# Substitutions in a minibinder against a Periweissella DUF1273 protein

The target was a DUF1273 domain-containing protein from Periweissella.

Target sequence: MTRLWVTGYRAYELGIFKKDDPKIKIIKYALKAELIRQFEQGVDWVITGPQLGIEQWTIEVVNELKQDYAVKIAMMAPYLNIEKNWNDEKKGQLAKLKTQVDYYASVSMQEYQNPSQLKGYQKFMVNHTDCALMIYDPEFEGKTKHDYALITNLQISKNYTWQTVSFDDLQEFAIAFGEEQESDKNY

Starting minibinder: MSARERAIRALRQFFGFLAAAVGALANAEDDEEIDEDDVRSMIKNLRRGYERAIRELEEYLEERR

Predicted complex (target, then binder):
């Protein structure tokens, strides 16, 4: 059993506000490529959070890949009712994704009260996974900076492997995606 | 990668951070979504994105001379 923590930018941090934004296809293409590589190396669980952006897109991609890979996905929320103030569309999407994961739980059994719940969540995620994939560029920080610091620094042993996908990496995936689309058109 | 391609890439990245900042602030009806730390990250990212875009455009201009 090898458990992969996947996290990264929120959708708004990437300038993505609509479901039909063309950047989403490129991000999912990158996620798919990286997840396939991880599954072929023995990852059989993906663990992620409930946030709009990389975390929710990861759930969608893993569910697609279940057709070809024997993998499971868990959504771990940092606290209860994280979607409490989200609009109806966002609440509905989260509710749908909760029905599509193999396991859903909240790390804190309370609604949000203070930042210690977020630190407890990060500690839980590191301690219940074996490796991490972060769609994140440390030169252009976002909320994932705290996960990045924990994963890459001081408190994590050398037996916990991790990888990032930077903006430069995403650009290379965008090029590869474009070339694949051109190849598919050449009947 | 050519100077033109690097400039385009830098400009796209900067535009992305502008769009992210505008969208986040336009949707900031709830303080829990955008806190002080988020705004500091926006400023840092916009500054770095701007500086990179200007640098790559200057290099593109220099290459054409």
């Amino acid at each position: 059993m090898t458990r992969l923590w996947v996290t990264g930018y929120r959708a708004y941090e990437l300038g993505i506000f609509k479901k039909d934004d063309p950047k989403i296809k490129i991000i999912k293409y990158a996620l798919k490529a990286e997840l396939i590589r991880q599954f072929e190396q023995g990852v059989d669980w993906v663990i992620t959070g409930p946030q709009l952006g990389i975390e929710q897109w990861t759930i969608e991609v893993v569910n697609e890949l279940k057709q070809d890979y024997a993998v499971k996905i868990a959504m771990m929320a940092p606290y209860l009712n994280i979607e409490k103030n989200w609009n109806d569309e966002k609440k509905g999407q989260l509710a749908k994704l909760k029905t599509q994961v193999d396991y859903y739980a909240s790390v804190s059994m309370q609604e949000y009260q203070n930042p210690s719940q977020l630190k407890g969540y990060q500690k839980f995620m590191v301690n219940h996974t074996d490796c991490a994939l972060m769609i994140y560029d440390p030169e252009f920080e976002g909320k994932t900076k705290h996960d990045y610091a924990l994963i890459t620094n001081l408190q994590i042993s050398k037996n916990y492997t991790w990888q990032t996908v930077s903006f430069d990496d995403l650009q290379e995936f965008a090029i590869a995606f474009g070339e694949e689309q051109e190849s598919d058109k050449n009947y | 990668m050519s100077a033109r391609e690097r400039a385009i890439r830098a400009l796209r990245q900067f535009f992305g951070f502008l769009a992210a900042a505008v969208g986040a602030l336009a949707n900031a009806e709830d303080d829990e979504e955008i806190d002080e730390d988020d705004v500091r990250s926006m400023i840092k990212n916009l500054r770095r994105g701007y500086e990179r875009a200007i640098r790559e455009l200057e290099e593109y201009l220099e290459e054409r001379r």

All structures and binding outcomes below were predicted computationally, and none was measured.

## S41I

The S41I substitution raised predicted affinity relative to the starting design. In the binder's second helix, S41 had hydrogen-bonded to target E141 and K145, whereas isoleucine lay against target G142 and K143. Binder D35 and D37 gained salt bridges to K143, and binder D38 a hydrogen bond to target Y12, although contacts from binder Q13, A20 and R52 were lost. A larger side chain probably fitted this surface better. The mutant became the parent sequence.

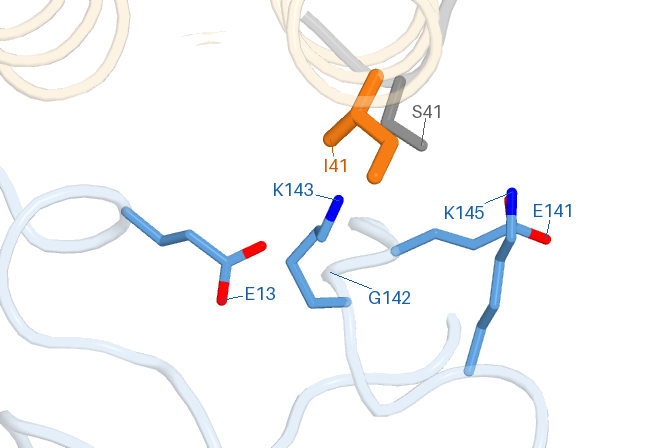
S41I, with the old side chain in gray, the new one in orange, and target E13, E141, G142, K143 and K145 in blue. The close-ups each come from a single predicted structure, whose polar contacts are dashed; only those that persist from model to model count as bonds in the text.

## E33D+N45I

Mutant E33D+N45I behaved in the prediction as a severely compromised binder, with no reliable bound structure. Binder E33, in the loop, had made no consistent target contact. N45, in the second helix, had rested against target F140 and hydrogen-bonded to the backbone of E141. Isoleucine cannot form that side-chain bond, a plausible cause, but neither substitution was tested alone.

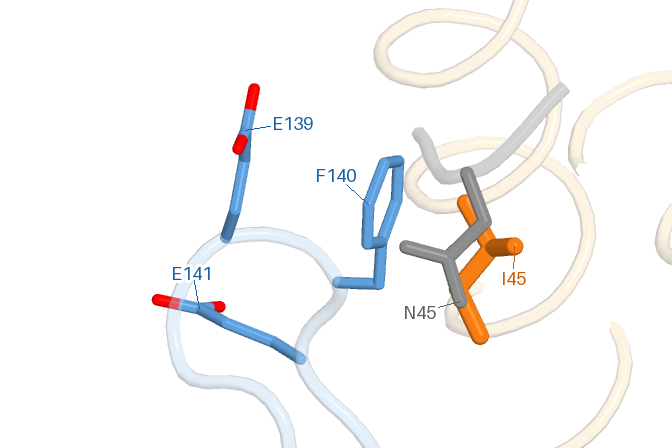
N45I near target E139, F140 and E141.

## A3K+A20G

Given A3K+A20G, the mutant was expected to fall far short of the parent sequence in binding. It could not be placed on the target with confidence. Both positions lay in the binder's first helix, where A3 had no stable target contact and A20 grazed target Y12 through G15 and F17. Glycine may have removed a close-fitting methyl group and loosened the helix, though an effect of A3K could not be excluded.

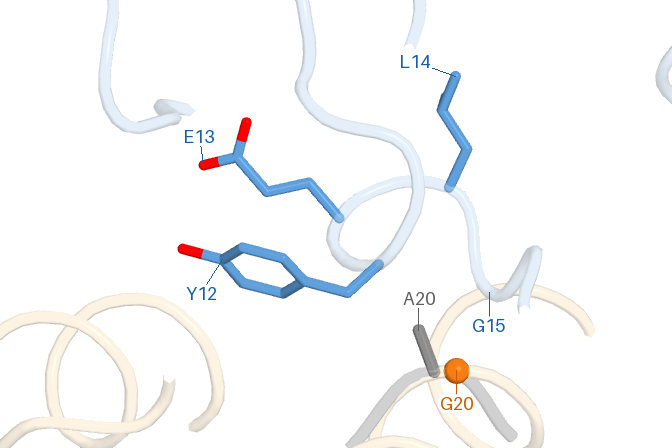
A20G beside target Y12, E13, L14 and G15.

## D31R

D31R reduced predicted binding. At the end of the binder's first helix, D31 had touched target W86 and N87 and hydrogen-bonded to the N87 backbone. Arginine held no lasting contact, and binder I34 lost its packing with target Y12. A short, acidic side chain apparently suited this target loop better than a long, basic one.

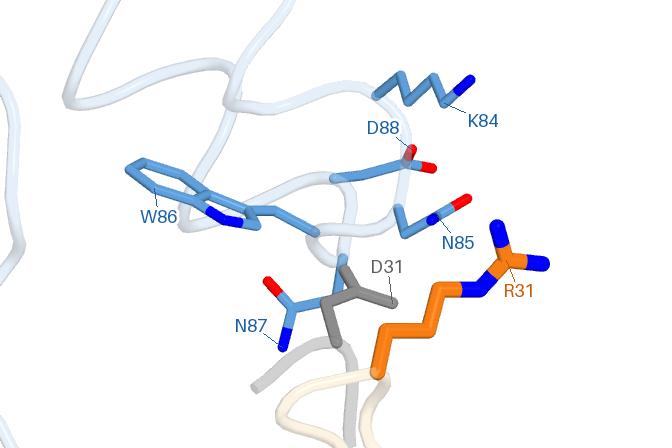
D31R near target K84, N85, W86, N87 and D88.

## A24N+R48M

A24N+R48M was predicted to be a strongly affinity-reducing change, and the bound arrangement became uncertain. Binder A24, in the first helix, had lightly touched target Y12 and F17. R48, in the second, had hydrogen-bonded to the backbone of target E139 while lying against F140. The pair put a polar group beside aromatic rings and removed a hydrogen-bond donor, and either could have contributed.

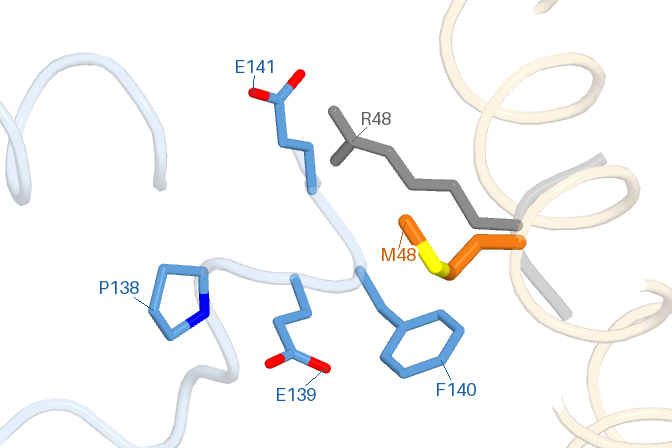
R48M, from the double mutant, near target P138, E139, F140 and E141.

## R48M

Carrying R48M alone, the binder greatly underperformed the parent sequence in modelled binding. Again no dependable complex emerged, so this substitution sufficed to account for the preceding result, leaving the effect of A24N unknown. Methionine could in principle still cover target F140, which suggested that arginine's bond to the E139 backbone, or its positive charge beside this acidic loop, was what mattered.

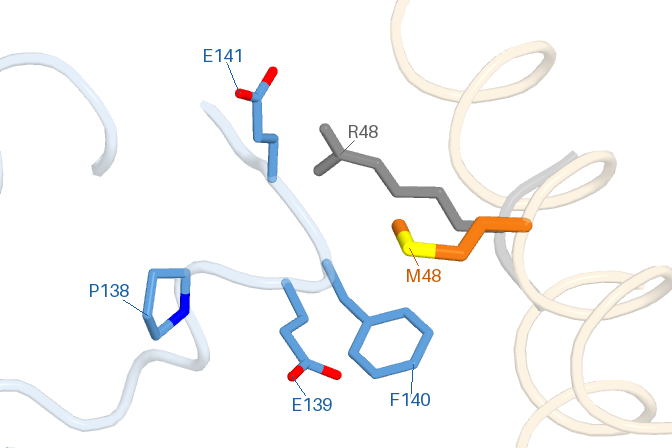
R48M as a single substitution, near target P138, E139, F140 and E141.

## D37E+M42F

With D37E+M42F, predicted affinity rose above that of the parent sequence. Both positions lay in the binder's second helix. E37 kept the salt bridges that aspartate had made to target K143 and K145, and, with its longer reach, added packing against K143 and a hydrogen bond to H146. Binder M42 had lacked a regular target partner, whereas F42 met the ring of target Y12. Either gain could have helped, and both substitutions were carried forward with S41I.

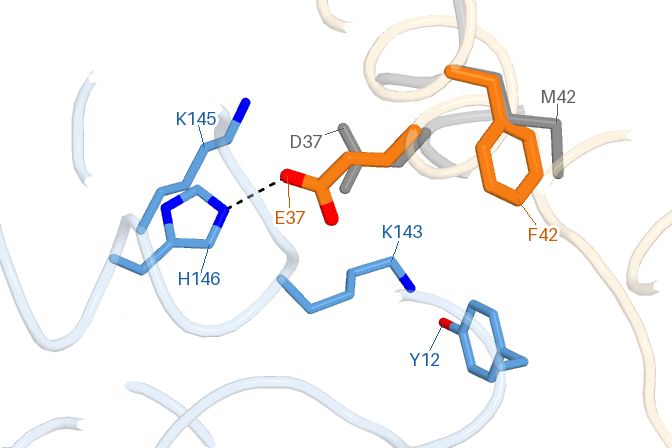
D37E and M42F with target Y12, K143, K145 and H146.

## A24I

Mutant A24I was modelled as a weaker binder than the parent sequence. Binder A24 had rested against target Y12. Isoleucine reached both Y12 and target F17, but binder I34 lost its own contact with Y12. The branched side chain may have crowded the site, gaining one hydrophobic contact at the expense of another.

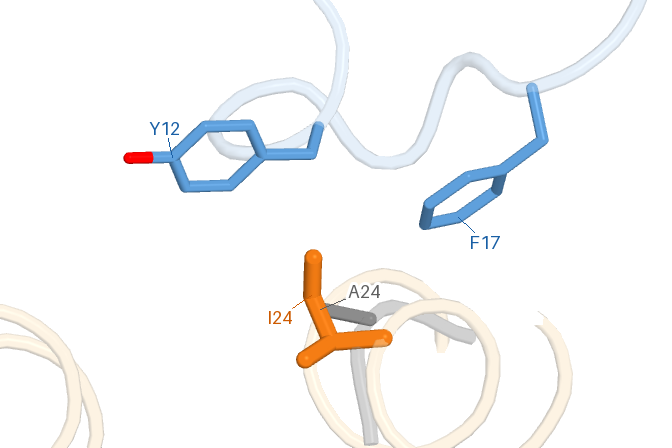
A24I beside target Y12 and F17.

## Q13L+N27H

Given Q13L+N27H, the binder was expected to surpass the parent sequence in affinity. In the first helix, binder Q13 had contacted target F167, and leucine engaged both F140 and F167. Binder N27 had only brushed target F17, whereas histidine settled against it. Each substitution offered more nonpolar or ring surface to target phenylalanines, a likely benefit, although their contributions were not separated. Both entered the parent sequence.

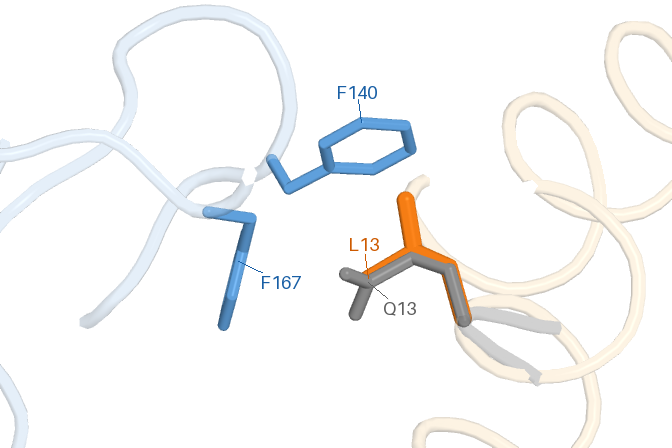
Q13L beside target F140 and F167.

## D30N

D30N left predicted binding essentially as it was. Neither residue at this position, late in the binder's first helix, made a persistent target contact. Neighboring binder D31 lost a salt bridge that it had by then formed with target K90, at no evident cost. The substitution was not retained.

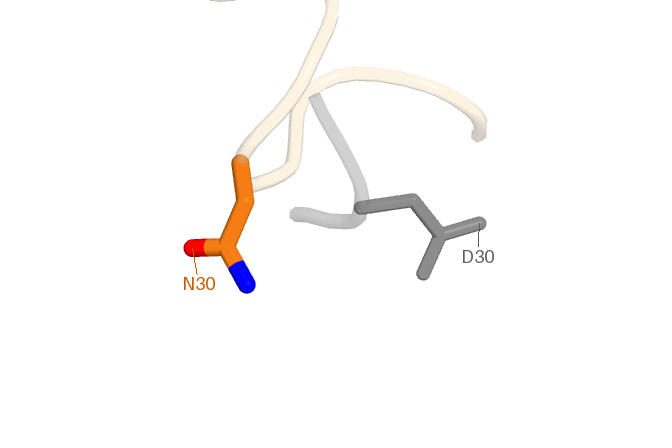
D30N, with the old binder laid onto the new pose and no target residue close enough to be drawn.

## D35Y+E37R

D35Y+E37R was a sharply affinity-reducing change in the prediction. Binder D35, in the loop, had formed a salt bridge with target K143, and tyrosine found no stable partner. Binder E37 had paired with target K145 and hydrogen-bonded to H146, whereas arginine put a positive charge near K143. Packing of binder A24 with target Y12, and of binder D38 with K143, was also lost. Removing acids from a lysine-rich patch while adding repulsion probably explained the drop, though each substitution's share was unknown.

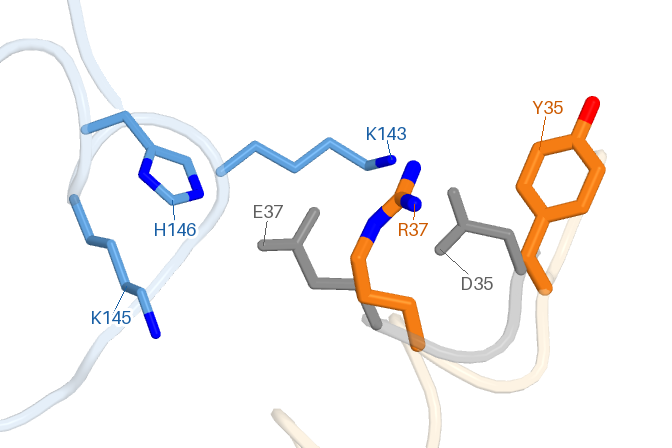
D35Y and E37R near target K143, K145 and H146.

## E32D+R47E

The binder carrying E32D+R47E roughly matched the parent sequence in computed binding. In the binder's loop, E32 had made no regular target contact, and aspartate only skimmed target N85. Position 47, in the second helix, engaged the target with neither charge. Both sites appeared peripheral, and neither substitution was kept.

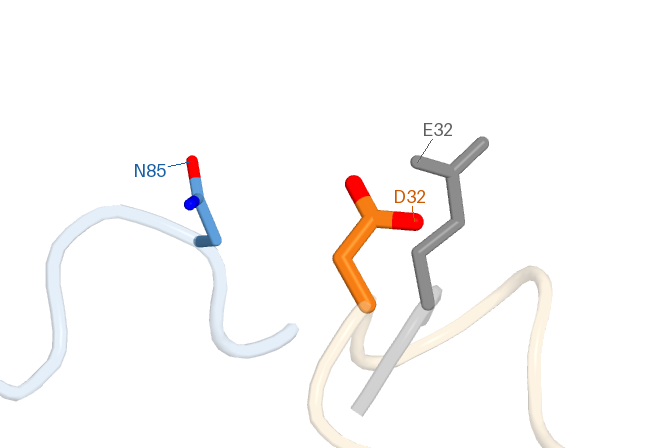
E32D near target N85.

## A20L

A20L lowered predicted affinity steeply relative to the parent sequence, leaving no credible bound structure. Binder A20 had sat at the edge of contact with target Y12 through G15 and F17. Those light contacts probably reflected a narrow space, with room for a methyl group but not for leucine.

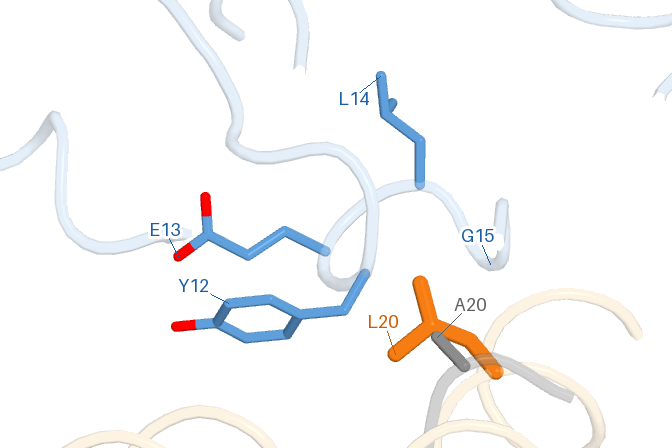
A20L beside target Y12, E13, L14 and G15.

## R9K+I41Y

Mutant R9K+I41Y was predicted to bind about as well as the parent sequence. In the first helix, binder K9 kept arginine's contact with target Q171 but formed its salt bridge with D168 instead of E172. Binder Y41 covered target E141, G142 and K145, where isoleucine had covered G142 and K143. Binder D31 gained a hydrogen bond to target N87, while binder A24, E37 and D38 lost interactions with target Y12, K145 and K143, respectively. Gains and losses may have balanced, and the pair was not adopted.

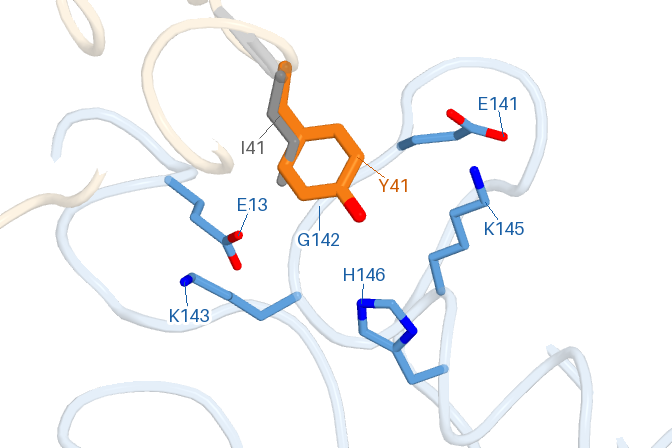
I41Y among target E13, E141, G142, K143, K145 and H146.

## A20F+N45K

Given A20F+N45K, predicted binding fell far below that of the parent sequence, and no trustworthy complex was obtained. Phenylalanine at binder position 20 probably overfilled the space beside target Y12 through G15, as inferred for leucine. Replacing binder N45 may also have disturbed its contact with target F140 and its bond to the E141 backbone. The two effects could not be distinguished.

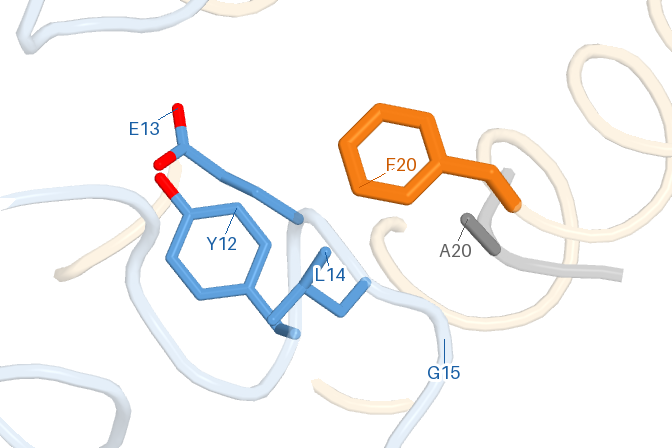
A20F beside target Y12, E13, L14 and G15.

## Final design and the target's preferences

The best design carried Q13L+N27H+D37E+S41I+M42F. It was predicted to bind far better than the starting design, through a confidently modelled interface.

Final sequence: MSARERAIRALRLFFGFLAAAVGALAHAEDDEEIDEEDVRIFIKNLRRGYERAIRELEEYLEERR

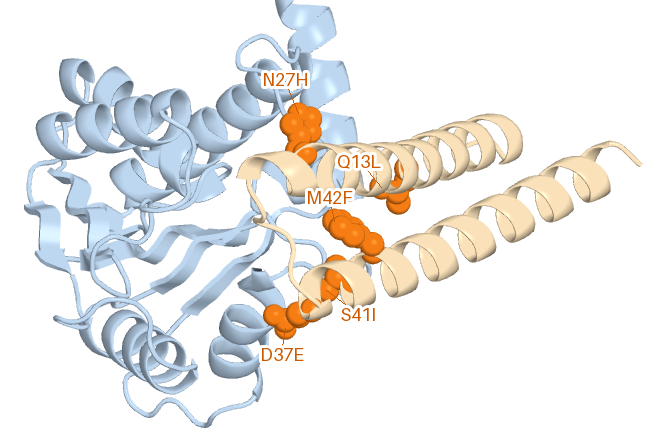
The final complex, with the target in pale blue, the binder in pale orange, and side chains that differ from the start as orange spheres.

The predictions favored nonpolar or ring-bearing side chains against the target's aromatic residues. Binder L13 and F17 met target F140 and F167, binder A24, I34 and F42 met target Y12, and binder H27 met target F17. At binder position 41, over target G142, isoleucine was preferred to serine, and tyrosine was tolerated alongside R9K.

They also favored complementary charge. The binder's acidic D35, E37 and D38 faced the target patch of K143, K145 and H146, while binder D31 and E33 paired with target K90. Basic binder residues R9, K44 and R52 paired with target E172, E141 and E139, respectively. Binder R48 and N45 hydrogen-bonded to the backbone of the target's E139–E141 loop, with direct evidence of importance only for R48.

The predictions argued against enlarging binder A20 or A24, placing arginine at position 31, or exchanging R48 for methionine. Glycine at 20, replacement of N45, and loss of the acids at 35 and 37 also appeared best avoided, although these were tested only in double mutants.